Student: Here is the target, RcsB from Enterobacteriaceae, possibly just one domain of it: MNNMNVIIADDHPIVLFGIRKSLEQIEWVNVVGEFEDSTALINNLPKLDAHVLITDLSMPGDKYGDS

The starting binder is a nanobody, numbered sequentially along its chain: QVQLQESGGGLVQAGGSLTLSCAVSGLTLSRYLMGWFRQAPGKEREFVAAINYSGSNTYYTDSVKGRFTISRDNAKNTVFLQMNSLKPEDTAVYYCAAVRRLSDGGYSDPDEYDYWGQGTQVTVSS

Where do they meet?

Tutor: The site spans target strands around Val31 and Glu34, helices bearing Arg20, Glu24 and Lys47, and loop residues including Val32, Leu48 and Asp49. Every structure and outcome here is computed, with no experimental confirmation.

Student: The first variant puts glutamine in place of the binder's Arg101 and aspartate in place of Tyr107, both in CDR3. Arg101 forms a salt bridge with target Glu24 and hydrogen-bonds to Val31's backbone, while Tyr107 rests against Lys47. What are these edits likely to do to binding?

Tutor: Likely diminish it, and no reliable pose emerges. Neutral glutamine cannot keep the salt bridge, which may matter, though the edits' effects can't be separated.

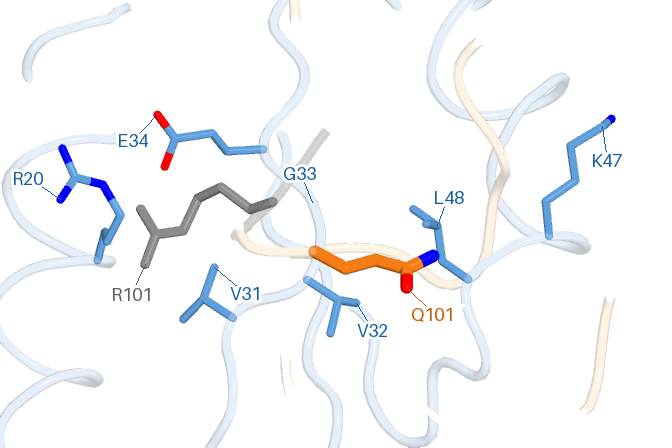
Glutamine in place of Arg101, overlaid on the earlier pose near target Arg20, Val31 and Glu34, with the old side chain gray, the new orange and target residues blue. In every panel, a dashed line is a polar contact in that particular model; the text follows the consensus of the predictions, so the two can differ.

Student: Next come glycine in place of Ser56, which hydrogen-bonds from CDR2 to target Asp49, and tyrosine in place of Leu102, which pairs backbones with target Val32 and Glu34 and touches Leu48. Is this variant expected to bind worse?

Tutor: Yes, worse, with its placement uncertain. Perhaps a bulky ring disturbs that backbone pairing, though glycine could also loosen CDR2.

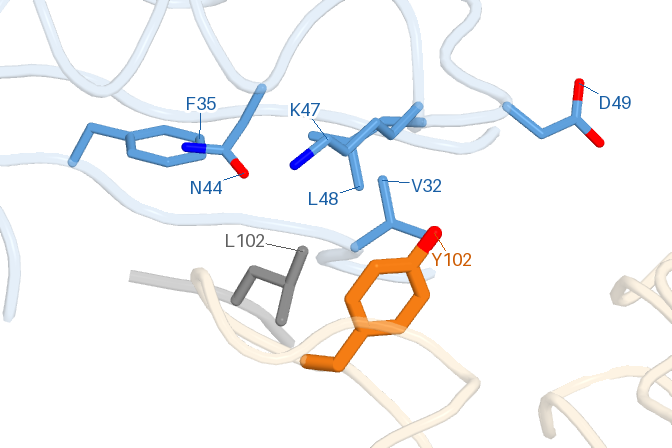
Tyrosine in place of Leu102, near target Val32 and Leu48.

Student: In CDR1, Arg31 hydrogen-bonds to the backbones of target Glu27 and Val29, while CDR3's Ser103 grazes Glu34 and Phe35. Is the binder improved by lysine in place of Arg31 and leucine in place of Ser103?

Tutor: It appears not; predicted binding worsens, leaving no trustworthy pose. Lysine keeps the charge but lacks arginine's forked hydrogen-bonding tip. Alternatively, leucine may crowd the loop.

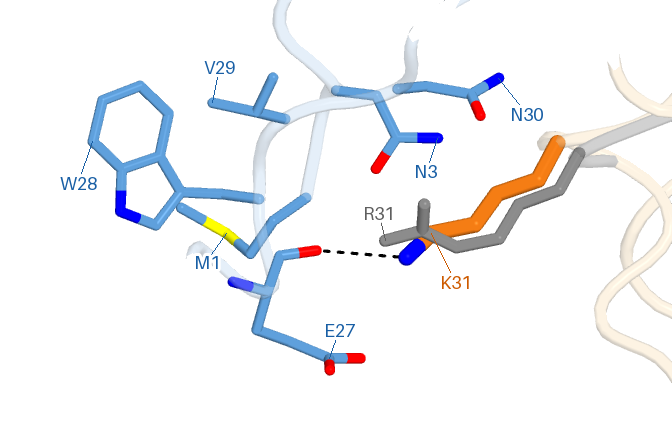
Lysine in place of Arg31, near target Glu27, Val29 and Asn30.

Student: Take methionine in place of Arg101, the partner of target Glu24, with phenylalanine in place of Leu102, beside target Leu48. Does that weaken or strengthen binding?

Tutor: It weakens predicted binding, and the pose is again unresolved. Methionine offers length without charge, and phenylalanine is broader than leucine. Either could unsettle this stretch of CDR3.

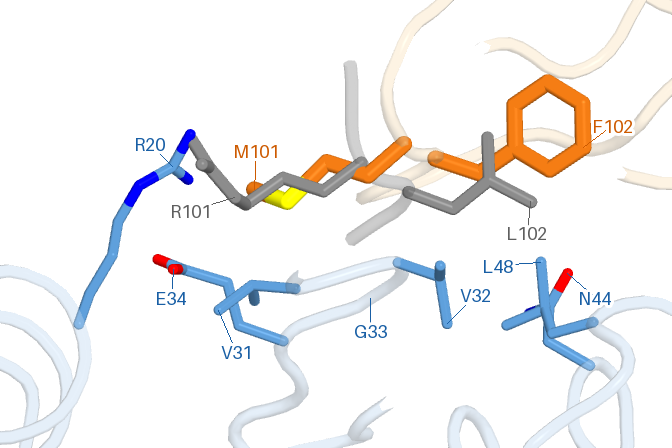
Methionine in place of Arg101 and phenylalanine in place of Leu102, near target Arg20, Val32 and Leu48.

Student: What is arginine in place of Tyr107, which leans on target Lys47, likely to do?

Tutor: Likely diminish binding. No dependable pose shows the contacts, but repulsion between arginine and the positive lysine is a reasonable inference. The starting design remains the running best.

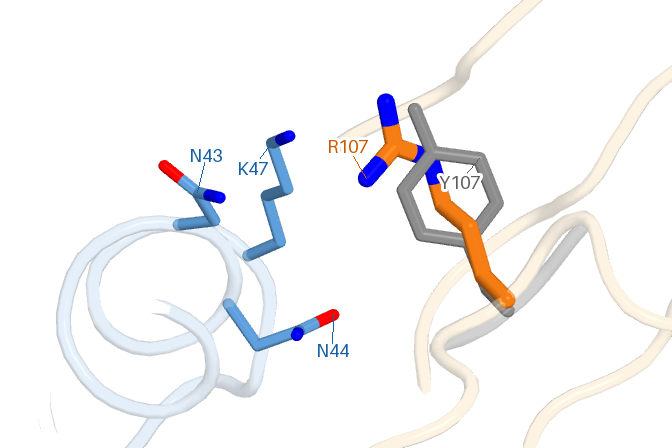
Arginine in place of Tyr107, near target Asn44 and Lys47.

Student: Now serine in place of Asn52, which hydrogen-bonds to and sits against target Asp49, and lysine in place of Arg100, which skims target Asn30, Val31 and Val32. Is this variant going to bind worse?

Tutor: No, it is predicted to bind better, and both edits enter the running best. Ser52 keeps the hydrogen bond, and Lys100 stays peripheral. The binder's Asn57 and Tyr53's backbone now bond to Asp49 too, and Tyr53 reaches Leu48. The smaller serine may let CDR2 settle closer, although neither edit is tested alone.

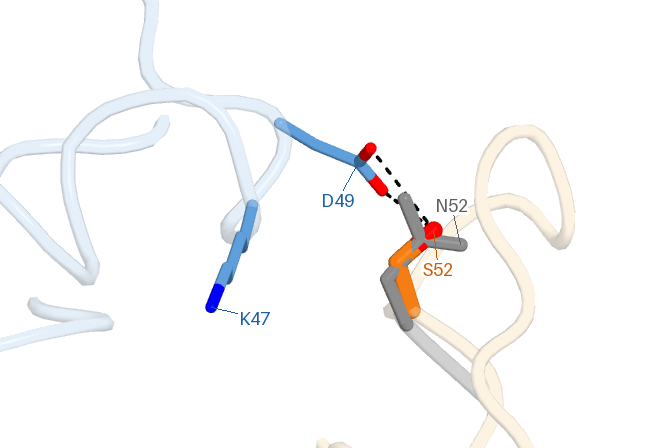
Serine in place of Asn52, near target Lys47 and Asp49.

Student: CDR2's Tyr59 lies against target Lys47 and hydrogen-bonds to its backbone. Is the binder improved by glutamine in place of Tyr59?

Tutor: It appears so, by a large predicted margin, and the edit is kept. Gln59 still touches Lys47 but loses the hydrogen bond, while the binder's Asn57 gains contact with that lysine. A slimmer side chain may ease the fit, but the contacts don't fully explain so large a gain.

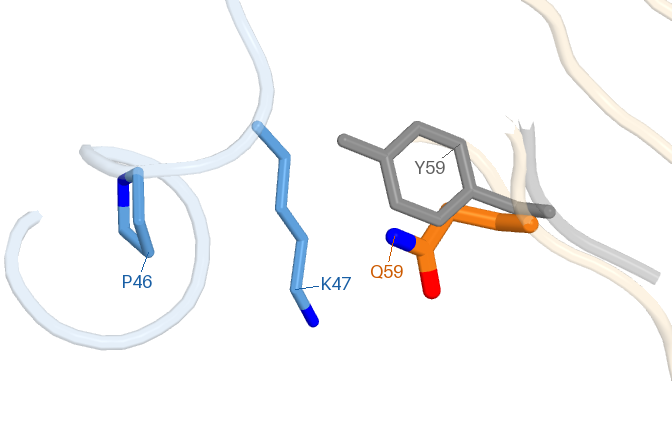
Glutamine in place of Tyr59, near target Pro46 and Lys47.

Student: CDR1's Leu33 hardly reaches target Leu48, and Tyr107 by now hydrogen-bonds to Lys47 as well as touching it. Do phenylalanine in place of Leu33 and aspartate in place of Tyr107 weaken or strengthen binding?

Tutor: They strengthen it in the prediction, and both carry forward. Phe33 packs against Leu48, and Asp107 forms a salt bridge with Lys47. Added hydrophobic contact and complementary charge could both contribute. This aspartate also appears in the first variant, so an edit's company and background can matter.

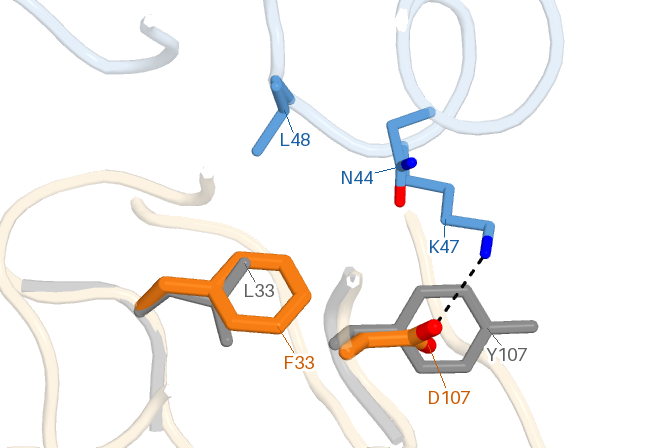
Aspartate in place of Tyr107 and phenylalanine in place of Leu33, near target Lys47 and Leu48.

Student: Arg31 now hydrogen-bonds to target Asn30 and Glu27's backbone, and Ser52 to Asp49. What are leucine in place of Arg31 and histidine in place of Ser52 likely to do?

Tutor: Likely diminish binding greatly. Leu31 only brushes Asn3 and Asn30. His52 bonds to Lys47's backbone instead of Asp49, and the binder's Tyr53 loses its Val32 hydrogen bond and Leu48 contact. The larger ring may displace CDR2 just as CDR1 loses its polar hold.

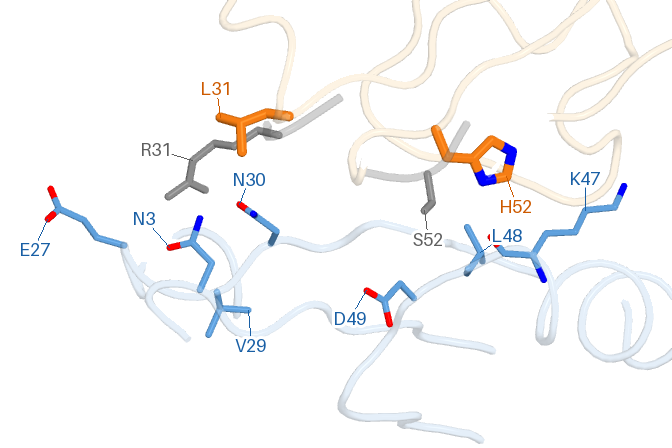
Leucine in place of Arg31 and histidine in place of Ser52, near target Asn30, Lys47 and Asp49.

Student: Consider glycine in place of Arg31, with its bonds to target Glu27 and Asn30, and serine in place of Gly55, at the fringe of Asp49. Is this variant expected to bind worse?

Tutor: Yes, much worse. Neither new residue keeps a stable target contact, and Tyr53's backbone lets go of Asp49. Besides the missing arginine, the CDR2 turn may need glycine's backbone freedom.

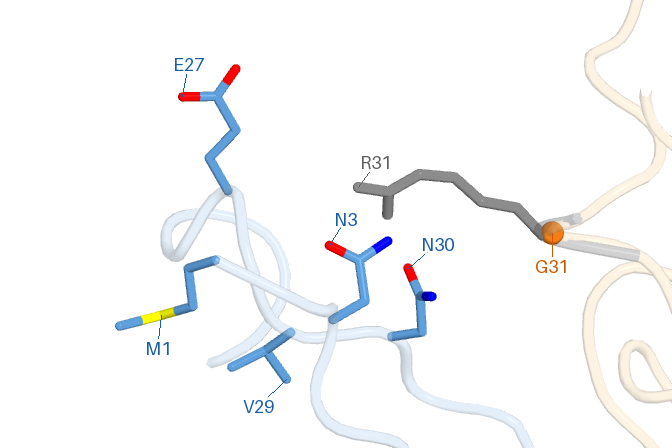
Glycine in place of Arg31, near target Glu27 and Asn30.

Student: Ser56 hydrogen-bonds to target Asp49, and Ser103 lightly touches Glu34, Phe35 and Asn44. Is the binder improved by proline in place of Ser56 and glycine in place of Ser103?

Tutor: It appears not; computed binding worsens. Pro56 rests on Asp49 without hydrogen-bonding, and Gly103 remains marginal. Proline may constrain CDR2, or glycine may slacken CDR3; the contacts don't settle it.

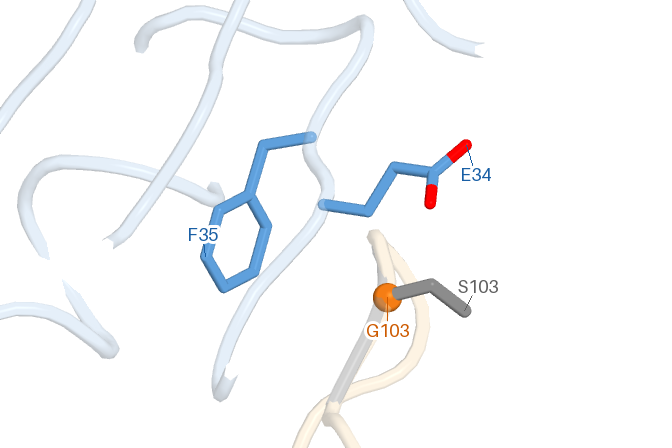
Glycine in place of Ser103, near target Glu34 and Phe35.

Student: Next are tyrosine in place of Arg31, the partner of target Glu27 and Asn30, and arginine in place of Tyr53, which lies against Val32 and Leu48 and hydrogen-bonds to Val32's backbone and Asp49. Does this weaken or strengthen binding?

Tutor: It weakens modelled binding. Tyr31 bonds to target Asn3, and Arg53 to Asn5 while still touching Val32. However, the binder's Ser52, Asn57 and Ser54's backbone lose their bonds to Asp49. The new bonds apparently don't make up for those lost.

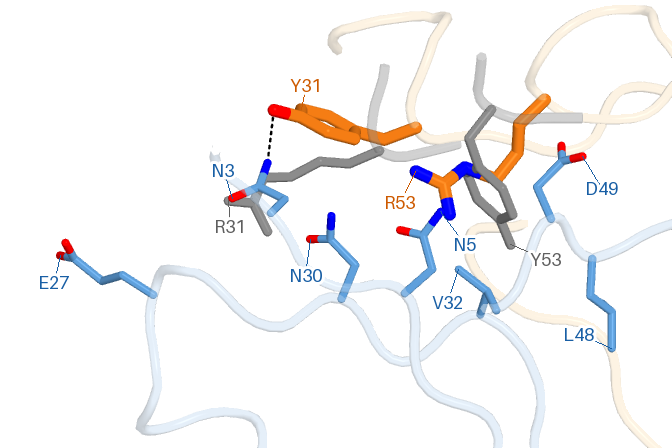
Arginine in place of Tyr53 and tyrosine in place of Arg31, near target Asn3, Asn5 and Val32.

Student: Gly106 just grazes target Asn44, and Asp107 has its salt bridge with Lys47. What are tyrosine in place of Gly106 and histidine in place of Asp107 likely to do?

Tutor: Likely diminish binding sharply. Tyr106 makes only glancing contact with Asn43 and Asn44. His107 hydrogen-bonds to Lys47, but the salt bridge is gone. That loss may be costly, as may forcing a ring into a glycine position.

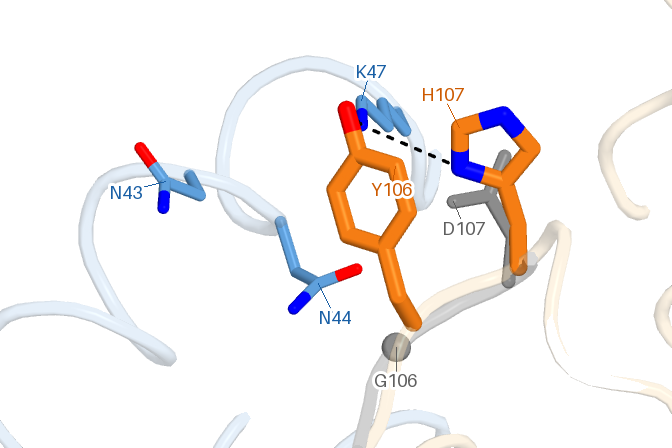
Histidine in place of Asp107 and tyrosine in place of Gly106, near target Asn43, Asn44 and Lys47.

Student: Suppose valine goes in place of Arg31, bonded to target Glu27 and Asn30, and tyrosine in place of Ser52, bonded to Asp49. Is this variant expected to bind worse?

Tutor: Yes, far worse. Val31 scarcely meets the target, Tyr52 lies on Lys47 and Leu48, and Tyr53 loses its hydrogen bonds to Val32 and Asp49. This echoes the histidine variant, suggesting position 52 has little room, although both variants also lack Arg31.

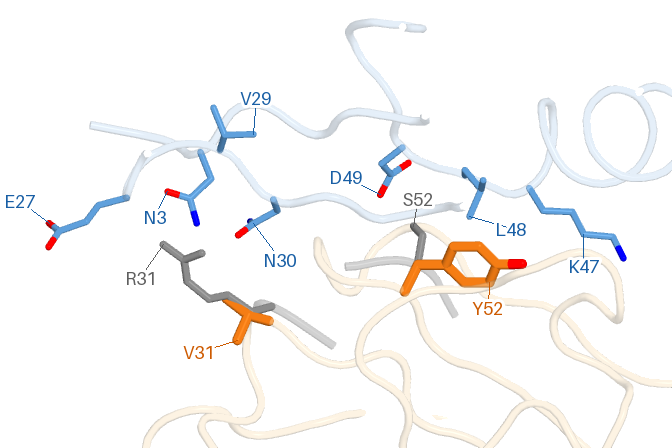
Valine in place of Arg31 and tyrosine in place of Ser52, near target Asn30, Lys47 and Leu48.

Student: Is the binder improved by glutamate in place of Arg31, beside target Glu27 and Asn30, with arginine in place of Tyr53, against Val32 and Leu48?

Tutor: It appears not; predicted binding drops. Glu31 finds no lasting contact, perhaps because it cannot donate hydrogen bonds as arginine does. Arg53 again reaches Asn5, while Ser52, Ser56 and Ser54's backbone release Asp49. Both Arg53 variants disturb this network, hinting that tyrosine helps position the loop.

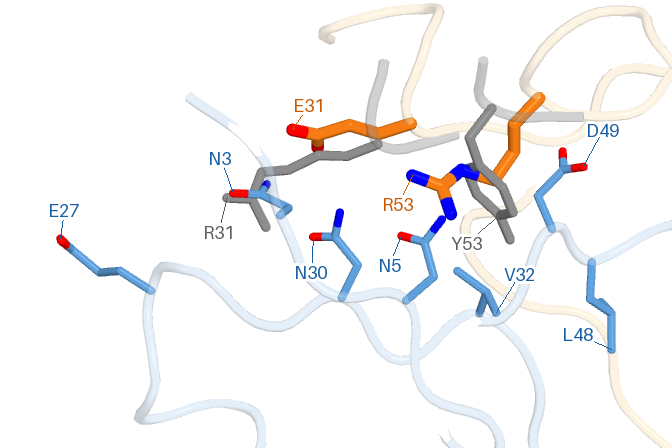
Arginine in place of Tyr53 and glutamate in place of Arg31, near target Asn5, Glu27 and Val32.

Student: Does aspartate in place of Ser56, which hydrogen-bonds to target Asp49, weaken or strengthen binding?

Tutor: Neither; predicted binding is about steady, and the running best keeps serine. Asp56 loses the bond and only skirts Asp49. That bond seems dispensable, perhaps because neighbouring residues still hold Asp49.

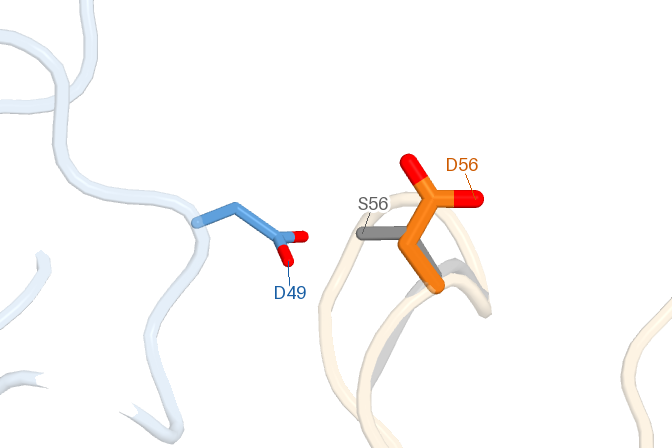
Aspartate in place of Ser56, near target Asp49.

Student: Which design is best overall?

Tutor: The one combining Phe33, Ser52, Gln59, Lys100 and Asp107. It has a confidently modelled interface and is predicted to bind far better than the start: QVQLQESGGGLVQAGGSLTLSCAVSGLTLSRYFMGWFRQAPGKEREFVAAISYSGSNTQYTDSVKGRFTISRDNAKNTVFLQMNSLKPEDTAVYYCAAVKRLSDGGDSDPDEYDYWGQGTQVTVSS

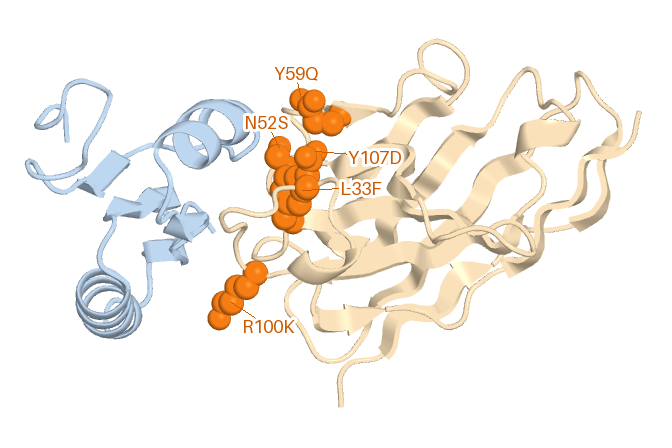
The whole final complex, with the target pale blue, the binder pale orange and side chains that differ from the start as orange spheres.

Student: So what does this target want from a binder?

Tutor: The predictions favor small polar CDR2 residues around target Asp49, including Ser52, Ser54 and Asn57, with Tyr53 against Val32 and Leu48 and Phe33 also covering Leu48. Beside target Lys47, they favor glutamine at binder position 59, the clearest single gain, and aspartate at 107. They favor keeping Arg31 for target Glu27 and Asn30, Arg101 for Glu24, and Leu102 for its backbone pairing and Leu48 contact. Asp104 bonds to the backbones of target Glu36 and Asp37, but is never varied.

The predictions argue against arginine at 107 and, less firmly because the edits come in pairs, against rings at 52, 102 or 106, arginine at 53, and replacing Arg31 or Arg101.